Side-chain changes in a minibinder for an Odoribacter protein

The target was the Peptidase A2 domain-containing protein from Odoribacter.

Target sequence: MKRKKNKKACHFTTPYHPYINSRIQTVAVEIVGLEDNSYHLIVPVEINGIQGDMIIDTGASVTVVDRQVFPEDLPEEADVQMTSGSVTGQIHDVHLVKAAKFKIGKRTIKEMPLAAIDLEYVNEMYDKHLNRKIIGLLGCDFCVRYQVAIDYRKKEFTMYF

Starting minibinder sequence: PPSEKERFRLMLRAWSALASALAPSPEGNFPSADGRLTAEEINEAVRLIKRGDFEAALRILRQ

The two are predicted to dock like this:
């Protein structure tokens, strides 16, 4: 036993190791410069078998996806009826849905809650200007839930499940 | 008239502002995250974004 036994006896603290386990997933992030010195951080995902790119937007309160990644009849739409007779407080074009499978890197999140919006025009602009299929924004709700770390130097996006 | 690149930039701002304004609730709706916007204002902003009227959408979302 090395001097550790003496040091152990005095303070007797287990060395603190950075915890690395199978609950950590790191994926490459692509940093795409826009004119005017703004940037998109982009990660590839697959939602219910449909592949596309999502923009990481920590200013977004919710994760939003293009409604077109779901069948025309949304299978995971919330079943809560708006009971107001005046329809005040109803949002018609933003749907709370659950993605059966949300794959990012090697992890699949099941029954992931998302806001679904028809993004066809937005998608067309991204295709035209960036030649990309952008299917949504990965918002602060996702980033907080999975304790996301973004490393701009390594261009990596790390999630803790 | 705004350039094609300026329209793209406005779209990015309007889209992000919309996503910033939403707050899902246990009742399954999306009120404004900070209560500034009504459901009608959010619906109008979504309609404006869908037809490419990003400046008008931003006026609602950034009030």
């Amino acid at each position: 036993m090395k001097r550790k036994k003496n040091k152990k006896a005095c303070h007797f603290t287990t060395p603190y190791h950075p915890y690395i386990n199978s609950r950590i997933q790191t994926v490459a992030v692509e940093i795409v410069g826009l004119e005017d010195n703004s940037y998109h951080l982009i990660v590839p995902v697959e939602i219910n078998g449909i592949q596309g790119d999502m923009i990481i937007d920590t200013g977004a309160s919710v994760t939003v996806v293009d409604r077109q990644v779901f069948p025309e009849d949304l299978p995971e739409e919330a079943d809560v009826q708006m009971t107001s007779g005046s329809v005040t407080g109803q949002i018609h074009d933003v749907h709370l849905v659950k993605a059966a499978k949300f794959k990012i890197g090697k992890r699949t999140i099941k029954e992931m809650p998302l806001a679904a919006i028809d993004l066809e025009y937005v998608n067309e602009m991204y295709d035209k200007h960036l030649n990309r299929k952008i299917i949504g924004l990965l918002g602060c709700d996702f980033c907080v839930r999975y304790q996301v770390a973004i490393d701009y130097r390594k261009k990596e996006f790390t999630m803790y499940f | 008239p705004p350039s094609e690149k300026e329209r793209f930039r406005l779209m990015l701002r309007a889209w992000s502002a919309l996503a910033s304004a939403l707050a899902p609730s246990p009742e399954g709706n999306f009120p404004s995250a900070d209560g500034r916007l009504t459901a009608e204002e959010i619906n109008e902003a979504v309609r404006l974004i869908k037809r490419g009227d990003f400046e008008a959408a931003l006026r609602i979302l950034r009030q």

The structures and the effects of each change were computed predictions, not measurements.

Once F30V was introduced into the binder, its predicted interaction with the target weakened. Phe30, in the binder's second strand, had rested against target Leu96, whereas valine found no lasting partner. The binder shifted, and its Ala19 and Ser20 lost their backbone hydrogen bonds to target Ser61. The large nonpolar ring probably helped hold the binder in place. The starting design was kept.

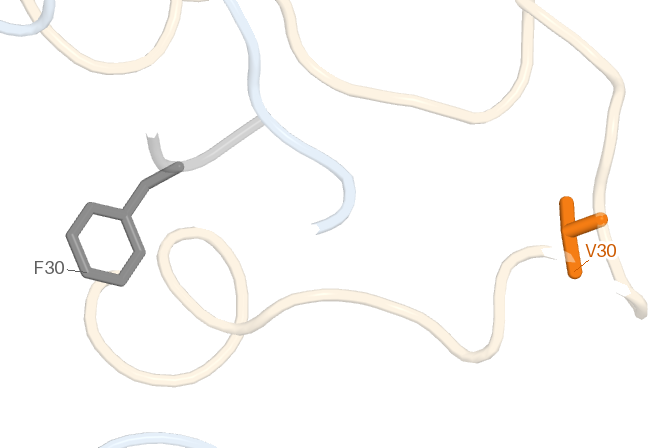
F30V, with the old binder laid onto the new pose, the old side chain gray and the new one orange; target residues, blue in other close-ups, are too distant to be drawn. Each close-up shows one of several predicted models, with close polar atoms joined by dashes; the text follows the consensus of the predictions, so the two can differ.

After P31Q, the predicted affinity was higher. Proline, also in the second strand, had made no steady contact, and glutamine only grazed target Ile91. Elsewhere, binder Asn43 gained a hydrogen bond and packing with target His92, while binder Glu4 left target His129. The benefit may have been indirect, since removing proline frees the backbone. This candidate became the best design so far.

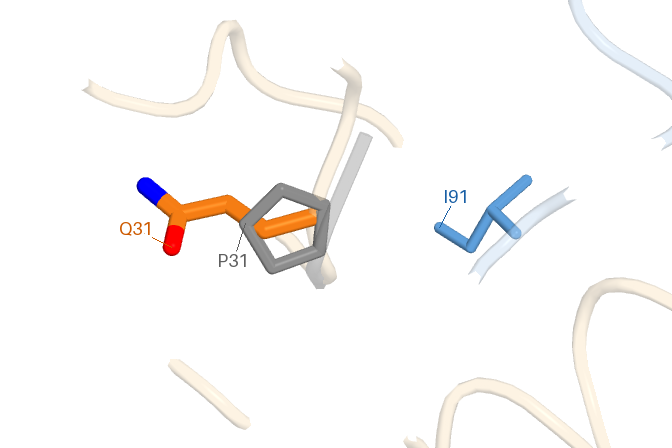
P31Q beside target Ile91.

For E4Y+S32L, modelled affinity declined from that of the best design so far. In the binder's first helix, Glu4 had formed a salt bridge with target Lys128, whereas tyrosine leaned on target His129. Binder Leu32, in the second strand, met target Ile91 and made a backbone hydrogen bond with target Gln81. Binder Arg9 also lost its salt bridge to target Asp36. The lost charge pairs may have outweighed the gains, but neither change was tested alone. Both were dropped.

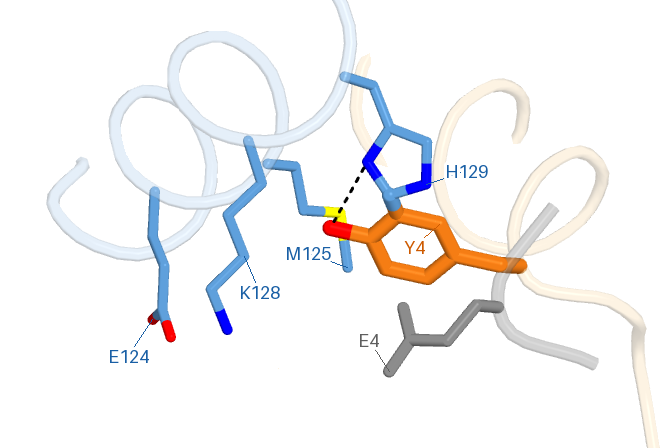
E4Y with target Glu124, Met125, Lys128 and His129.

The predicted binding outlook for R7L was neutral. Arg7, in the binder's first helix, had hydrogen-bonded to target Tyr121, and leucine instead lay against target Met125. A polar contact seemed to have been traded for a hydrophobic one of similar worth. This candidate was not adopted.

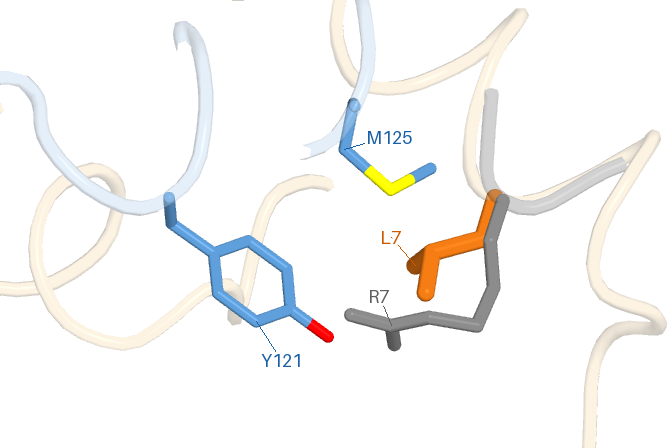
R7L with target Tyr121 and Met125.

According to the model, W15L probably enhanced recognition of the target. Trp15, in the binder's first helix, had touched target Leu119, Val122, Tyr126, Ile134, Gly136 and Leu137, and hydrogen-bonded to that tyrosine. Leucine kept only Leu119 and Leu137. However, binder Phe8 now reached target Leu34, and binder Ser20 bonded to the backbone of target Gly59. A smaller hydrophobic side chain may have let the whole helix settle better. W15L was carried forward with P31Q.

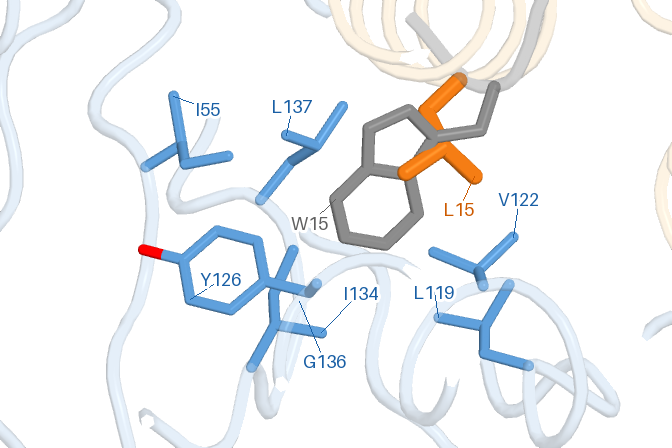
W15L among target residues including Leu119, Val122, Tyr126 and Leu137.

The pair R7L+K50E was predicted to be affinity-enhancing. Binder Leu7 again exchanged target Tyr121 for Met125. In the binder's second helix, Lys50 had formed a salt bridge with target Glu77; glutamate gave this up, stayed against target Asp118 and hydrogen-bonded to its backbone. Nearby, binder Asn43 gained a bond to the backbone of target Asp93, and binder Val46 reached target Ile117. The earlier neutral result for R7L pointed toward K50E, but it predated W15L, so the credit remained uncertain. Both changes joined the best design so far.

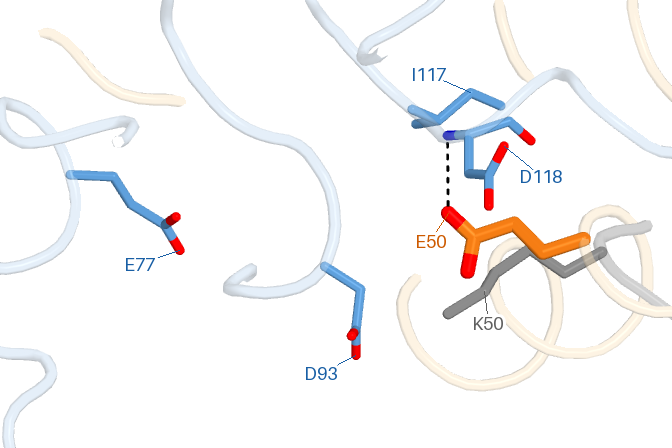
K50E with target Glu77, Asp93, Ile117 and Asp118.

Once S16K was introduced, the modelled interaction weakened. Ser16, in the binder's first helix, had hydrogen-bonded to target Asp57. Lysine lay along target His40, Asp57 and Leu137, but bonded to the histidine and formed no salt bridge with the aspartate. Binder Leu12 and Ala19 lost their packing with target Tyr126 and Ala60, respectively. The long side chain probably overshot the acid and disturbed its neighbours, and the change was discarded.

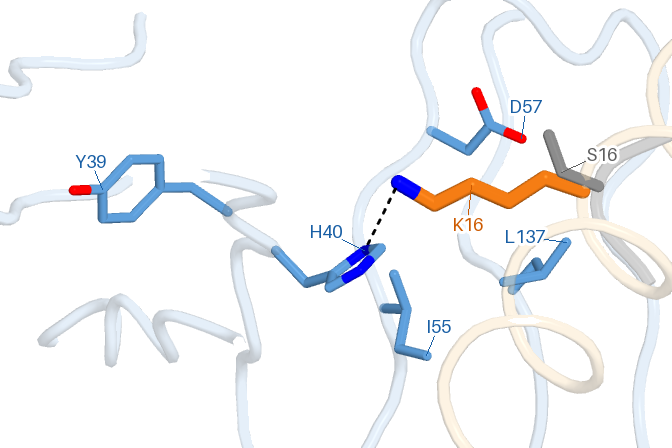
S16K with target Tyr39, His40, Ile55, Asp57 and Leu137.

After S16H+N43D, the computed affinity was about the same. Binder His16 preserved the hydrogen bond to target Asp57 and also touched target Gly59. In the binder's second helix, Asp43 kept asparagine's bonds to the backbone of target His92 and Asp93, but lost those to the Gln90 backbone and His92 side chain. It also brought a negative charge close to Asp93. Each replacement seemed to preserve enough of the original role, though neither was retained.

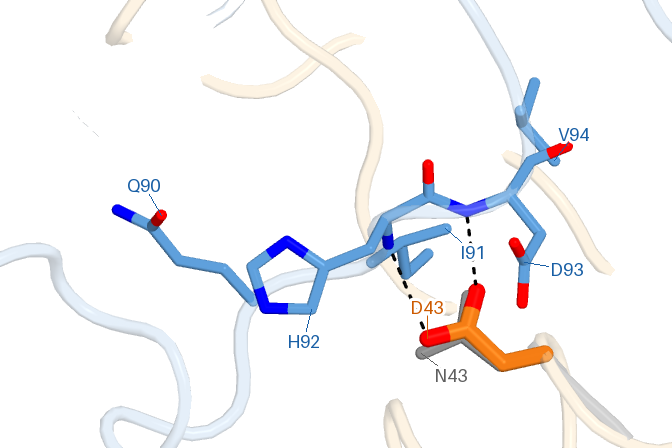
N43D, from S16H+N43D, with target Gln90 through Val94.

For A23R+N43D, predicted affinity showed no real departure from the best design so far. Arg23, in the binder's first strand, only skimmed target Val62, as alanine had, suggesting that this side chain contributed little. Binder Asp43 repeated its previous pattern, and binder Phe8 gained contact with target His40. The candidate was set aside.

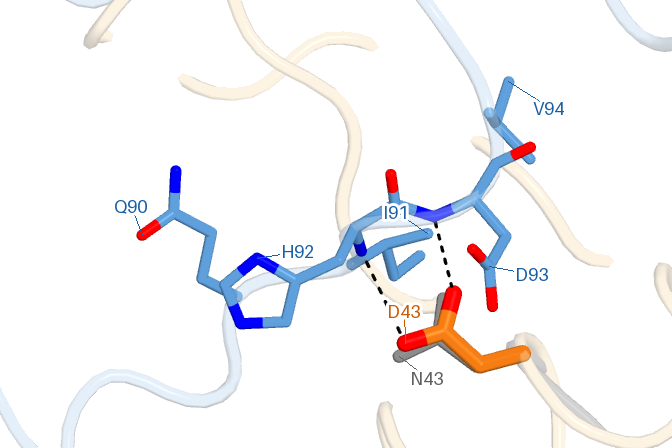
N43D, from A23R+N43D, with target Gln90 through Val94.

The modelled binding outlook for S16H alone was neutral. Like serine, histidine hydrogen-bonded to target Asp57, and it added packing against that residue and target Gly59, although binder Ala19 lost touch with target Ala60. Set beside the lysine result, this suggested that keeping the bond to the aspartate mattered more than being small. Serine stayed.

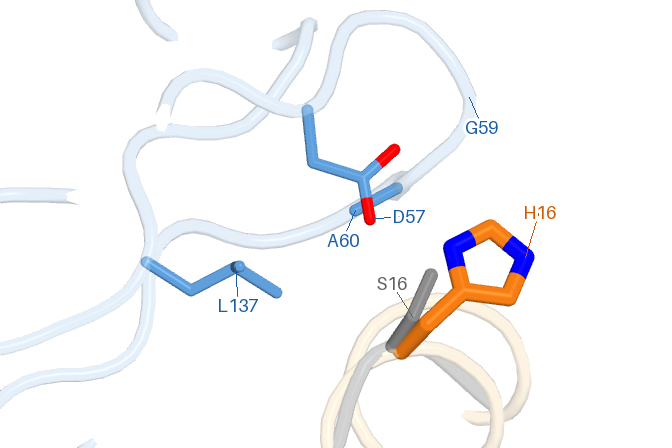
S16H with target Asp57, Gly59, Ala60 and Leu137.

According to the model, F30H probably impaired recognition, and by a large margin. Binder Phe30 had by now nestled among target Val62, Val94, Leu96 and Ala115. Histidine lay instead against target Val80 and Met82. Binder Ala19 lost its backbone bond to target Ser61, and binder Leu22 parted from target Val62. A polar ring was apparently a poor substitute in this hydrophobic patch, so phenylalanine remained.

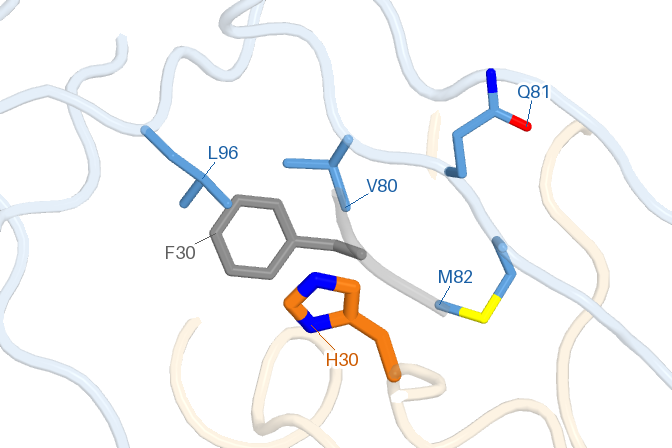
F30H, with the old binder laid onto the new pose, near target Val80, Gln81, Met82 and Leu96.

On its own, N43D was predicted to be affinity-neutral. Binder Asp43 again kept its bonds to the backbone of target His92 and Asp93 and touched target Ile91, while giving up asparagine's other hydrogen bonds. The surviving contacts may have been enough to tolerate the like charge of target Asp93. The best design so far was unchanged.

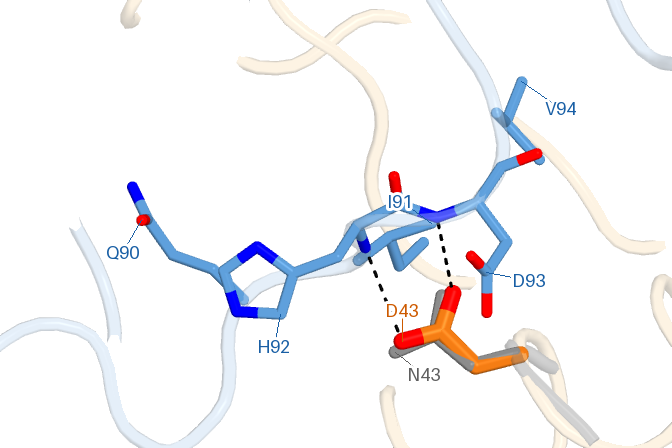
N43D with target Gln90, Ile91, His92, Asp93 and Val94.

Once A19W was introduced, the predicted interaction weakened. Ala19, in the binder's first helix, had sat against target Ala60, with backbone hydrogen bonds to target Ser61 and Val62. Tryptophan reached further, to target Val64, Ile117 and Leu137, but those bonds disappeared. So did the bonds from binder Ser16 to target Asp57 and from binder Ser20 to target Gly59. The bulky ring probably wedged the chains apart here, and it was not kept.

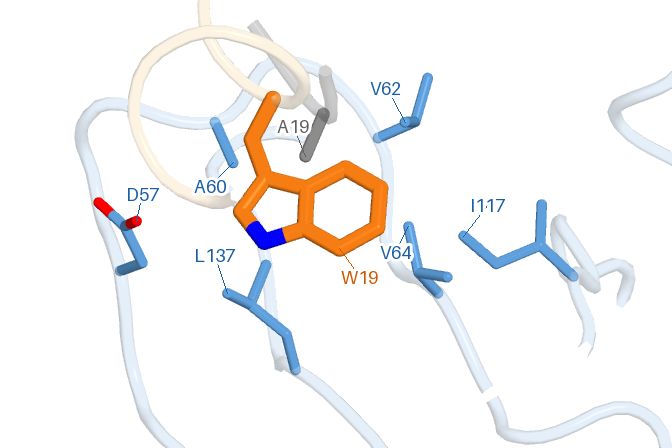
A19W with target Asp57, Ala60, Val62, Val64, Ile117 and Leu137.

After L18P+G52P, the expected affinity was far lower. Binder Leu18, in the first helix, and Gly52, in a loop, had only brushed target Ile117 and Tyr121, respectively. The candidate could not be placed reliably on the target, so no new contacts explained the result. Proline can break a helix and cannot adopt many conformations open to glycine, so either change might have distorted the fold. Both were discarded.

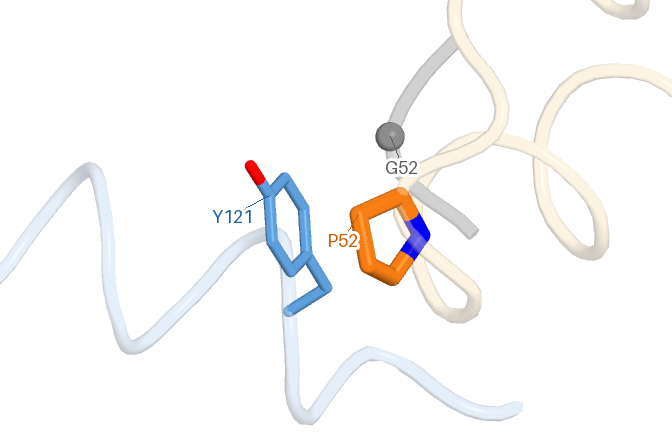
G52P near target Tyr121, with the candidate laid onto the earlier design's pose.

For V46T, computed affinity stayed level with the best design so far. Threonine, in the binder's second helix, kept valine's contacts with target Asp93 and Ile117 and added target Val94. The two side chains have similar branched shapes, which probably explained the tolerance. Valine was retained.

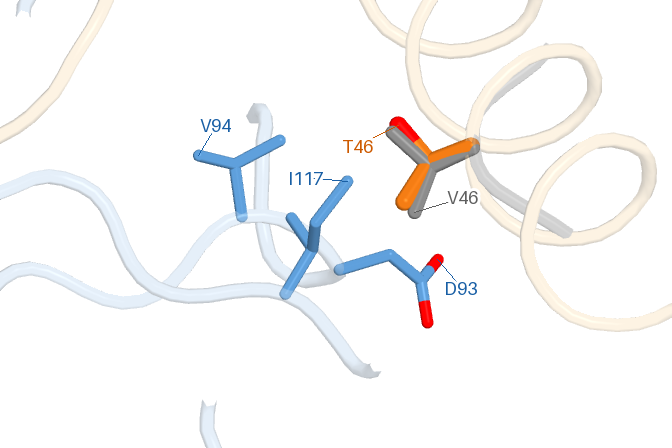
V46T with target Asp93, Val94 and Ile117.

The binding outlook for R47K was computed to be neutral. Arg47, in the binder's second helix, had formed a salt bridge with target Asp93, whereas lysine merely rested against it. That bridge apparently added little, as is common for charge pairs exposed to water. The change was not carried forward.

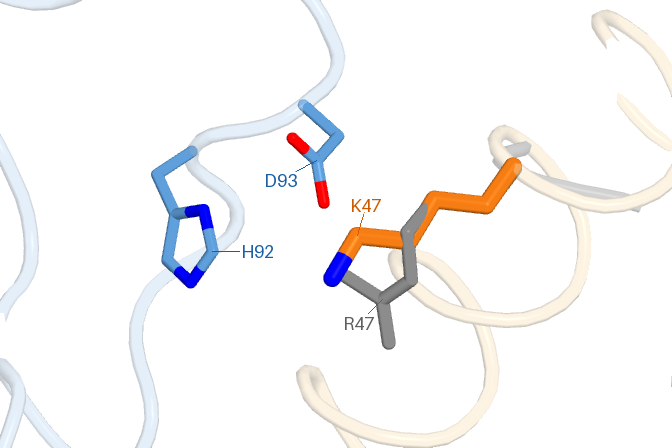
R47K with target His92 and Asp93.

In the model, S20Y+F30M probably impaired recognition of the target. In the binder's first helix, Ser20 had bonded to the backbone of target Gly59; tyrosine leaned on that glycine and made a backbone hydrogen bond to target Ser61. Binder Met30 kept target Leu96 but left Val62, Val94 and Ala115 for Val80, Met82 and Ile91, pairing its backbone with target Gln81 and Thr83. The move away from the hydrophobic patch recalled F30H, though S20Y could also have contributed. Neither change was kept.

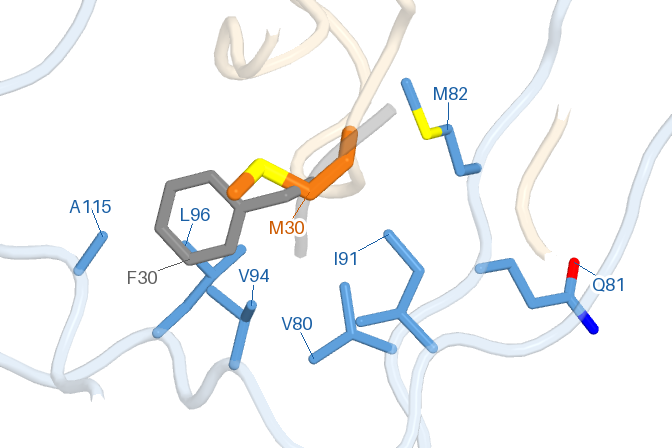
F30M with target residues including Val80, Met82, Ile91, Val94 and Leu96.

The pair E4H+N43L was predicted to be affinity-reducing. Binder His4 lost glutamate's salt bridge and made only glancing contact with target Lys128 and His129. Binder Leu43 touched target Ile91 and Asp93, but its nonpolar side chain could not reproduce asparagine's hydrogen bonds to that loop. Either loss of polar contacts might have been responsible, and the candidate was dropped.

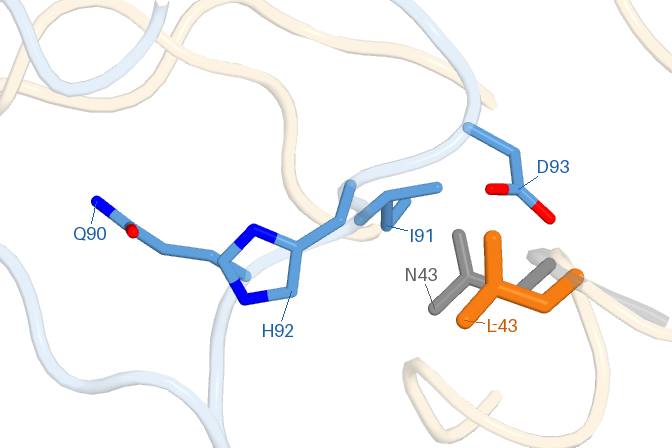
N43L with target Gln90, Ile91, His92 and Asp93.

For F8D+F54Y, predicted affinity fell below that of the best design so far. Phe8, in the binder's first helix, had fitted among target Leu34, Met125, Tyr126, His129 and Leu130. Aspartate kept only His129, with a hydrogen bond, and binder Met11 and Leu12 also lost packing. Tyr54, in the binder's third helix, preserved phenylalanine's contacts with target Tyr121, Val122 and Met125. Placing a charge in a largely hydrophobic site was therefore the likelier cause, although it was not tested separately. Both changes were left out.

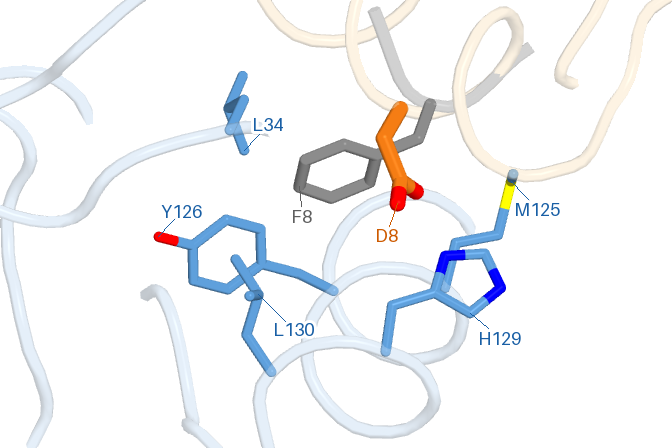
F8D with target Leu34, Met125, Tyr126, His129 and Leu130.

The best design overall carried R7L+W15L+P31Q+K50E. It was predicted to bind far better than the starting design, and its interface was modelled with confidence.

Final sequence: PPSEKELFRLMLRALSALASALAPSPEGNFQSADGRLTAEEINEAVRLIERGDFEAALRILRQ

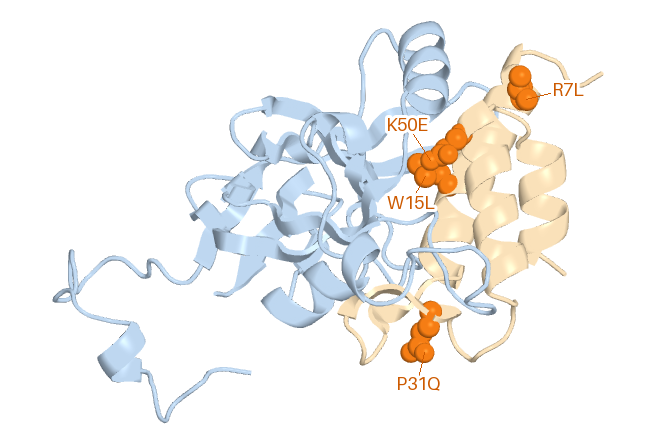
The final complex, with the target pale blue, the binder pale orange and the side chains changed by R7L+W15L+P31Q+K50E as orange spheres.

The predictions favored a hydrophobic face on the binder's first helix. Binder Leu7, Phe8, Met11 and Leu12, joined by Phe54 from the third helix, covered the target helix around Met125 and Tyr126, and leucine served better than tryptophan at binder position 15. Alongside, binder Glu4, Lys5 and Arg9 paired with target Lys128, Glu35 and Asp36, although their separate worth was untested. Against target Asp57 through Val62, the favored arrangement had serine or histidine at binder position 16 bonding to the aspartate, a small residue at 19 allowing the backbones to meet, and serine at 20.

Elsewhere in the binder, the predictions favored phenylalanine at 30 for the patch around target Leu96, glutamine over proline at 31, and asparagine or aspartate at 43 to bond with the target's His92 and Asp93 backbone. Glutamate at binder position 50, beside target Asp118, was favored in company with leucine at 7, while positions 46 and 47 tolerated conservative changes. The results argued against a smaller or polar side chain at 30, lysine at 16 and bulk at 19. Paired changes also cautioned, less specifically, against a charge at 8, a nonpolar residue at 43, loss of the acid at 4, and proline at 18 or 52.